Target, an HNH endonuclease domain-containing protein from bacteria: MTVMQRIAIPSKIKRAVLVEAGHRCAIPTCRSTTTEIAHIVPWAKTKDNSFENLIALCPNCHTRYDQKKEIDQTSVQMYKQNLGILNNRYGEVERRLFEALAKSEDRVFVLGAAGDLMVANAVRDGFFLDKQIDGMSYLADSPSGIRKMFPLTFTYWVTDKGVEFIKRYASGFDIS

Starting minibinder: SLRATIERLRREIERLGAERDSARDQRLIGQARLAVMFARRNVDSDPERSEQLLSIAAWKLERV

Backbone model:
């Protein structure tokens, strides 16, 4: 019996699956930034295009799963469950920064003293340079001239890796 | 060298700043200027960071 794709996966669901995986292959040892949407249970069996049956895989891992059976279904289902954790790897500030940076040509931003906690994973993953003291400080002194400088703000820069990641991140959000 | 690159980009930033007057171009040039300033501050203590910052500055200037 011929199996034909009768209903395309809605773009909203495609975006949700890409966002869930952080725009990377869901296989933990791979994490390629080139991804496509794979069915966990094959279309031919269930014709199931629901979010729960879809996962982001690179073309190589997709073939390893679907064709070569080098990755079993139980493992892929566990990776699907774990993507909720990966989706939370970047906190609210990091996610808002990715969205804002995707809309602009900006590669620099400024955060207060707690900013290193807020963007720690993006820095750890190499998307932002570590914070840099930029000379913006609050002053705790008298008007008579002796100033005690406490950094108020820290400057962060988006790396080349970060620009490429943010572009892929935004392609799932920006339909314009 | 990093110091030679810093001076070259500083001069290009001055040239483009005099030539371009759009708000978009001035924002790009301003961010490139900031990146070169930070690269200069790191040139001795963290030359790899200085190099990354100069790459960012060049990237911004290519878009002017």
């Amino acid at each position: 019996m011929t199996v034909m794709q009768r209903i395309a996966i809605p773009s909203k669901i495609k975006r949700a699956v890409l966002v869930e995986a952080g725009h990377r292959c869901a296989i933990p040892t791979c994490r390629s930034t080139t991804t496509e949407i794979a069915h966990i249970v094959p279309w031919a069996k269930t014709k199931d295009n629901s979010f729960e049956n879809l996962i982001a895989l690179c073309p190589n891992c997709h073939t390893r799963y679907d064709q070569k059976k080098e990755i079993d279904q139980t493992s892929v289902q566990m990776y699907k469950q774990n993507l909720g954790i990966l989706n939370n790897r970047y906190g609210e500030v990091e996610r808002r920064l990715f969205e804002a940076l995707a809309k602009s040509e900006d590669r620099v931003f400024v955060l207060g003293a707690a900013g290193d906690l807020m963007v720690a994973n993006a820095v750890r993953d190499g998307f932002f340079l570590d914070k840099q003291i930029d000379g913006m400080s609050y002053l705790a002194d008298s008007p008579s001239g002796i100033r005690k400088m406490f950094p108020l703000t820290f400057t962060y820069w988006v790396t080349d890796k970060g620009v490429e990641f943010i572009k892929r991140y935004a392609s799932g959000f920006d339909i314009s | 060298s990093l110091r030679a690159t810093i001076e070259r980009l500083r001069r290009e930033i001055e040239r483009l700043g005099a030539e371009r007057d759009s708000a978009r171009d001035q924002r790009l040039i301003g961010q490139a200027r900031l990146a070169v300033m930070f690269a200069r501050r790191n040139v001795d203590s963290d030359p790899e960071r200085s190099e990354q910052l100069l790459s960012i500055a060049a990237w911004k200037l290519e878009r002017v």

All structures and effects on binding were computed, and none was measured.

The first mutant was K60->R, in helix 3 of the binder, where the lysine hydrogen-bonded to the backbone of target E105. It was predicted to destabilize the complex severely. No reliable binding mode emerged, and the starting design remained the current lead. The bulkier guanidinium group may have been hard to accommodate near the positive charge of target R107.

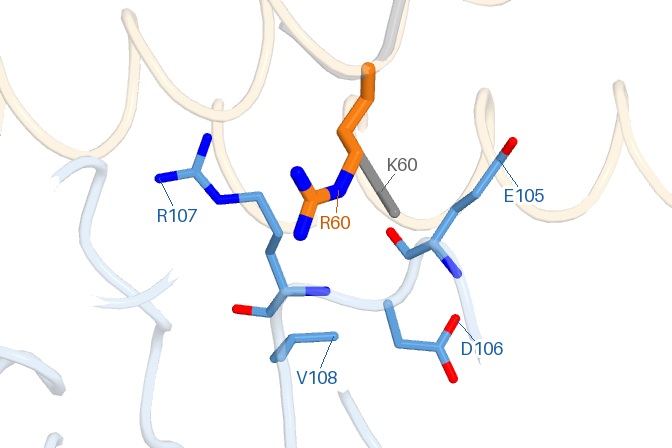
K60->R laid onto the earlier pose, with the old side chain gray, the new one orange, and target E105, D106, R107 and V108 blue. Dashes in these pictures mark polar contacts in a single prediction; some don't hold up in repeat predictions, and the text doesn't count them.

L28->M changed a helix 2 leucine that only grazed target E105. The mutant was expected to be a stronger binder and became the current lead. Methionine packed against E105, and binder Q31 gained a hydrogen bond to the backbone of target R107. The longer, flexible side chain probably reached the glutamate's aliphatic portion more easily.

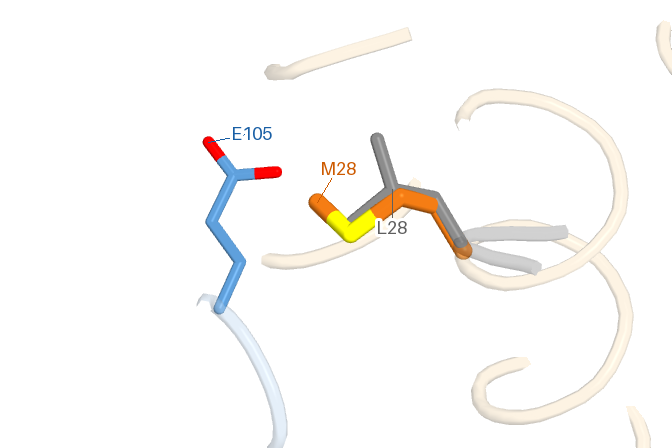
L28->M beside target E105.

A35->V replaced a helix 2 alanine that rested against target W157. The predicted effect was strongly negative, and alanine was kept. The mutant could not be placed on the target with confidence, possibly because the branched valine needed more room than the indole ring allowed.

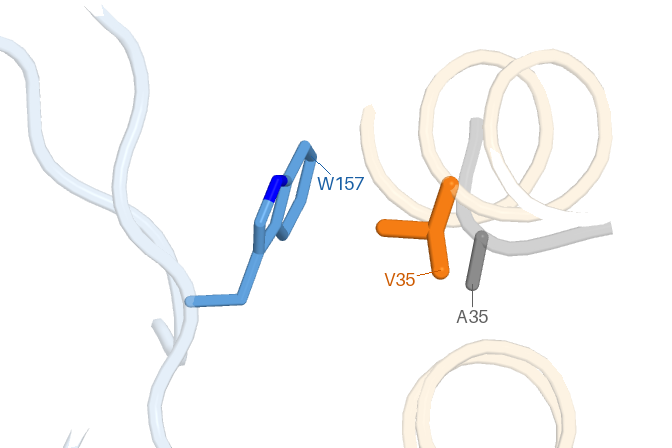
A35->V with target W157.

L53->F + I56->K altered the hydrophobic face of helix 3, where L53 touched target L129 and W157, and I56 touched target R107 and W157. The pair was predicted to be very damaging and was dropped. There was no dependable structure to inspect. Lysine may have brought an unwelcome charge near R107, or phenylalanine may have crowded W157.

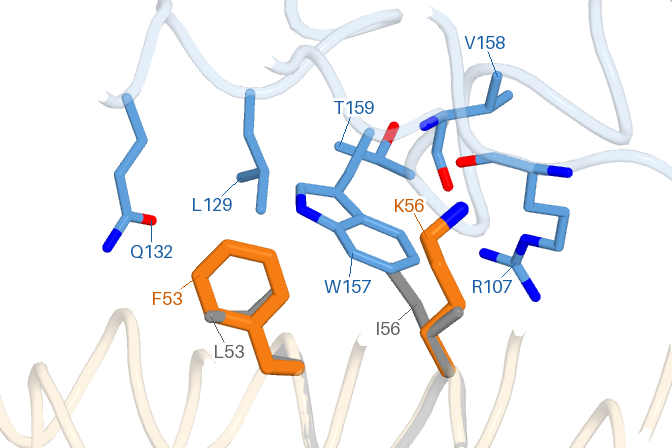
L53->F + I56->K laid onto the earlier pose, with target R107, L129, Q132 and W157.

R27->Y + R49->I + I56->V spanned both contact helices. Binder R27 had formed a salt bridge with target D106, R49 had hydrogen-bonded to target Q132 and the D130 backbone, and I56 had lain against target R107 and W157. A far weaker binder was expected, so the current lead stood. The binding mode was uncertain. Losing both arginines' polar interactions and shortening the isoleucine could each have contributed.

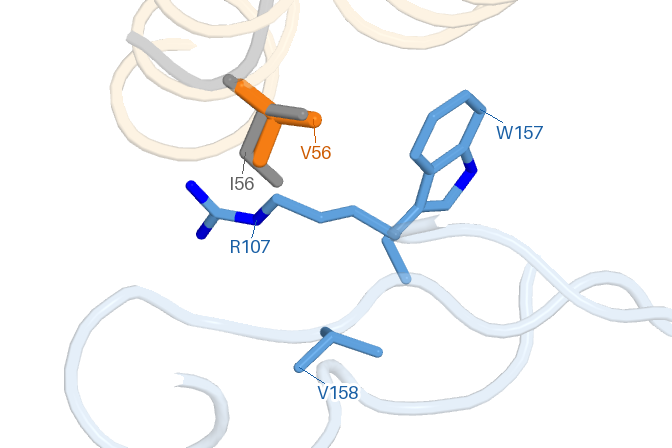
I56->V with target R107, W157 and V158.

S55->D changed a helix 3 serine in marginal contact with target D160. It was predicted to be tolerated, without a gain, and was not adopted. The aspartate held no steady target contact, while binder R41 picked up a hydrogen bond to the backbone of target I133. Position 55 may have been peripheral enough for the like charges to stay apart.

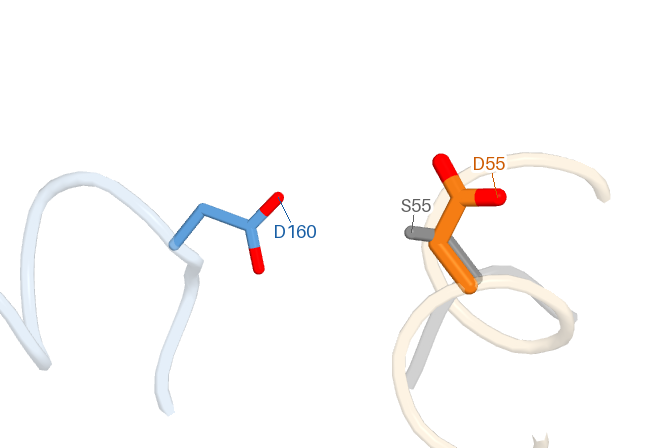
S55->D near target D160.

Q31->H replaced a helix 2 glutamine that packed against target D106 and V108 and hydrogen-bonded to D106 and the R107 backbone. The predicted effect was neutral, and glutamine stayed. Histidine kept the packing but lost the hydrogen bonds, suggesting that filling this space mattered more than those bonds did.

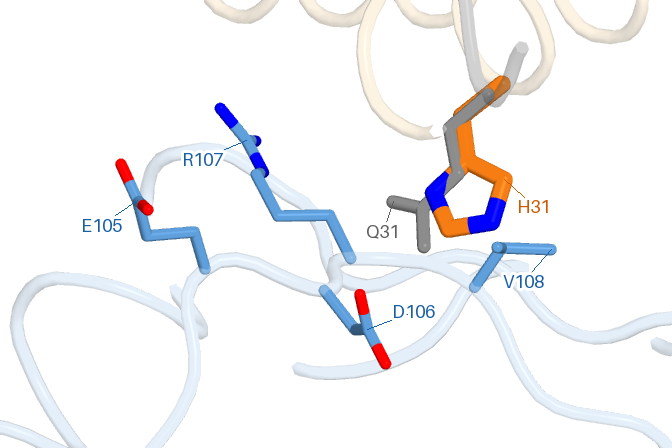
Q31->H with target E105, D106, R107 and V108.

In L34->I + N42->L + I56->L, the original L34 lay against target W157, N42 brushed target Q132, and I56 contacted target R107 and W157. The mutations were predicted to destabilize the complex greatly and were discarded. No trustworthy pose was found. Shifting the side-chain branch points at 34 and 56 may have spoiled the fit around W157, although the loss of the polar N42 could not be excluded as a cause.

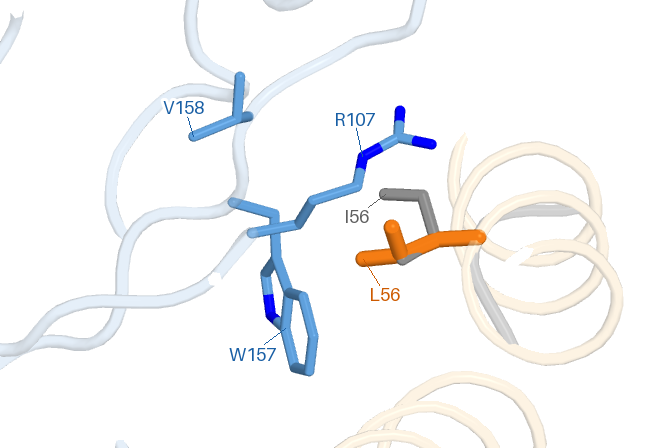
I56->L laid onto the earlier pose, with target R107, W157 and V158.

L34->Y + R49->K exchanged a leucine resting on target W157 and an arginine hydrogen-bonded to target Q132 and the D130 backbone. Binding was expected to be about the same, and the current lead was retained. Y34 packed against target V108 and W157 and hydrogen-bonded to T155, whereas K49 hardly reached the target. Binder R41 gained a hydrogen bond to the target I133 backbone, and Q31 lost its bond to the target R107 backbone. Gains and losses may have cancelled.

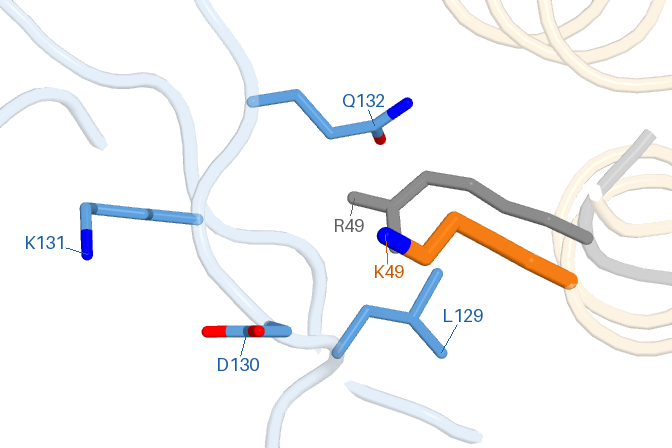
R49->K with target L129, D130, K131 and Q132.

F38->Y + N42->T + I56->L came next. In helix 2, F38 had covered target Q132, T155 and W157, and N42 had skimmed Q132, while I56 in helix 3 had packed against target R107 and W157. The predicted effect was sharply negative, and none of the mutations was kept. Without a reliable pose, contacts could not explain this. I56->L had also appeared in an earlier unfavorable mutant, which made it a suspect, though it was not isolated.

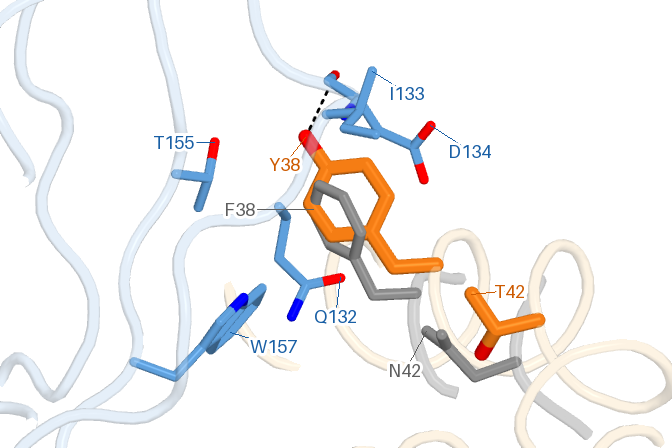
F38->Y + N42->T with target Q132, D134, T155 and W157.

M28->Y + L34->Y + A35->L enlarged side chains along helix 2, where M28 touched target E105 and both L34 and A35 touched target W157. The combination was predicted to be highly damaging and was set aside. Its placement on the target was unresolved. Crowding by L35 seemed the likeliest cause, since even valine had been unfavorable there and Y34 had been tolerated in another mutant.

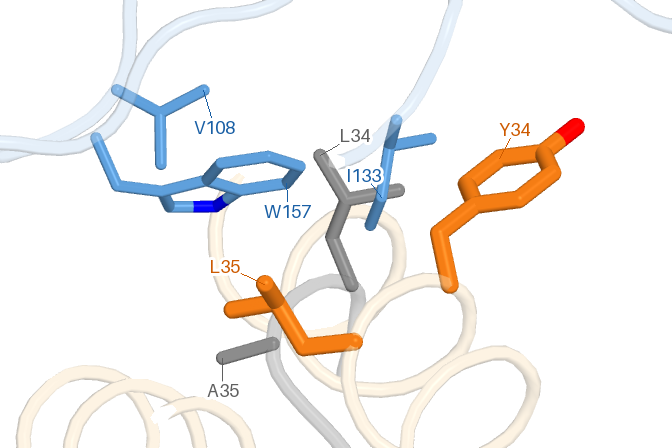
L34->Y + A35->L with target V108, I133 and W157.

M28->A + L34->M changed the binder's methionine against target E105 and its leucine against target W157. This mutant was predicted to stabilize the complex and became the current lead. A28 made no lasting contact, binder R24 lost its salt bridge to E105, and M34 still lay on W157, so the contacts did not account for the gain. Flexible methionine might have fitted the indole better, but the mutations were not separated.

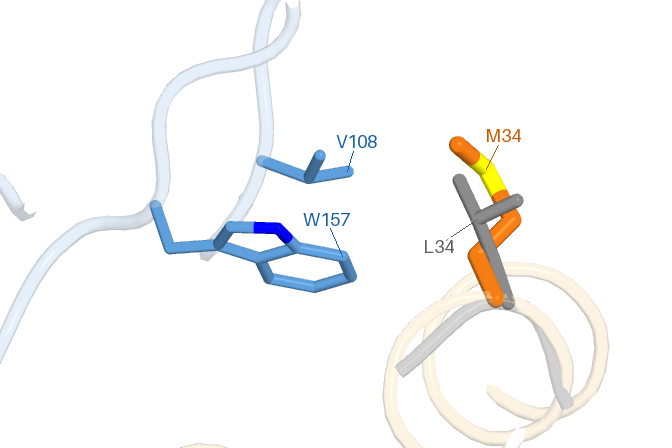
L34->M with target V108 and W157.

M34->T + N42->M replaced that methionine on target W157, along with an asparagine that by then hydrogen-bonded to target Q132. The mutant was expected to be a much weaker binder, leaving the current lead unchanged. It yielded no convincing binding mode. Short, beta-branched threonine probably covered W157 poorly, and methionine at 42 could not have reproduced the amide's hydrogen bond.

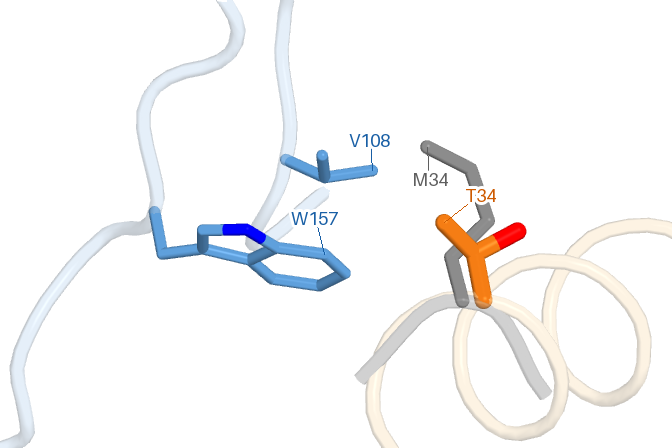
M34->T with target V108 and W157.

In A28->L + F38->Y + K60->L, the outgoing A28 had no steady partner, F38 packed against target Q132, D134, T155 and W157, and K60 touched target R107 and hydrogen-bonded to the E105 backbone. The set was predicted to be advantageous and was carried forward as the current lead. L28 packed against E105, Y38 hydrogen-bonded to D134 while staying on Q132 and W157, and L60 lay along R107. Elsewhere, binder R24 regained its salt bridge to E105, Q52 met target L129, and S55 hydrogen-bonded to target D160. The added hydroxyl and the removal of a positive charge beside R107 were both plausible contributors.

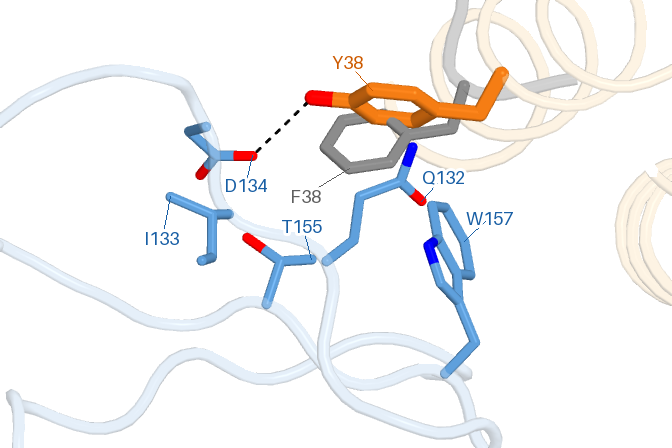
F38->Y with target Q132, D134, T155 and W157.

Y38->F + R49->K changed the tyrosine that bonded to target D134 and touched Q132 and W157, plus the arginine that touched target L129 and bonded to the D130 backbone. The predicted effect was negative, so Y38 and R49 stayed. F38 packed against Q132, D134, T155 and W157, and K49 against L129, but neither made a hydrogen bond. Those lost bonds probably explained the decline, in unknown proportions.

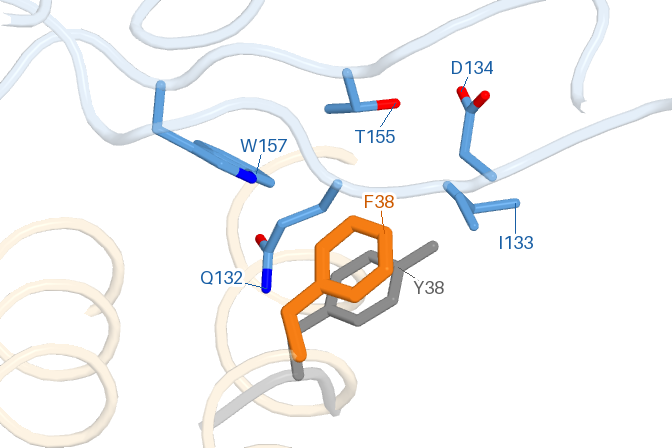
Y38->F with target Q132, D134, T155 and W157.

R27->E + I56->M reversed the charge of the binder residue paired with target D106 and replaced the isoleucine on target R107 and W157. It was predicted to destabilize the complex severely and was not kept. The binder adopted a different pose, in which E27 had no stable contact and M56 packed against target I133 and W157. Repulsion from D106, altered packing at 56, or both may have displaced it.

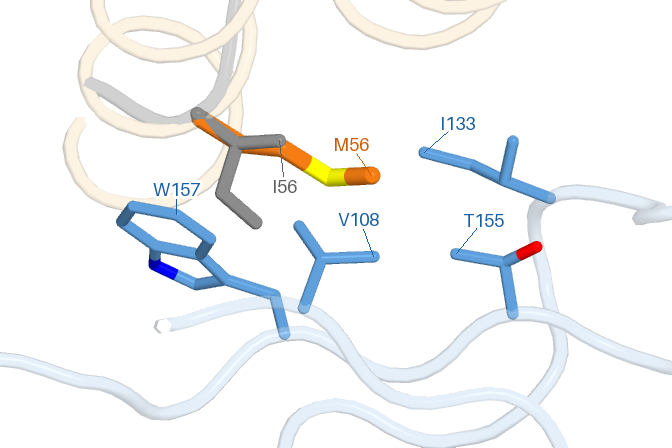
I56->M with the old binder laid onto the new pose, near target V108, I133, T155 and W157.

The best design carried L34->M + F38->Y + K60->L, with position 28 back at its original leucine, and was expected to be a far stronger binder than the start. Its interface was modelled with confidence.

Final sequence: SLRATIERLRREIERLGAERDSARDQRLIGQARMAVMYARRNVDSDPERSEQLLSIAAWLLERV

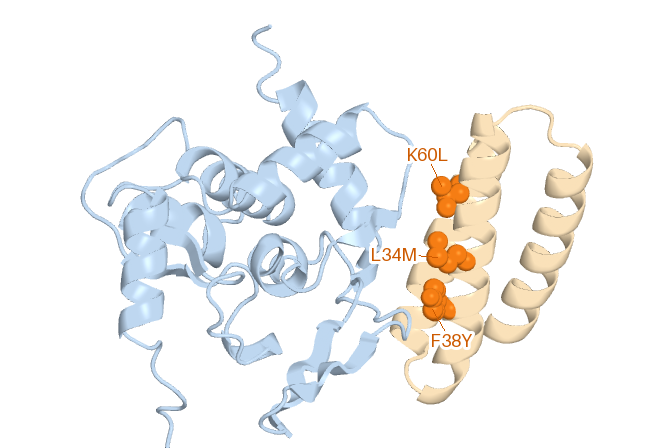
The final complex, with the target pale blue, the binder pale orange, and side chains differing from the start as orange spheres.

Overall, the predictions favored a closely fitted hydrophobic cluster around target W157, built from binder M34, A35, Y38, L53 and I56. Position 35 appeared to need a very small residue, 34 suited flexible methionine, and 38 suited an aromatic ring able to hydrogen-bond to target D134. Around this core, the favored binder paired R24 and R27 with target E105 and D106, reached the target D130 backbone with R49, and laid W59 and L60 against target R107. Position 31 accepted glutamine or histidine, and 55 accepted serine or aspartate.

The predictions argued against enlarging binder A35 or placing arginine at 60. They also disfavored replacing I56 or R27 and putting beta-branched residues at 34, although that evidence came only from mutants carrying several mutations at once.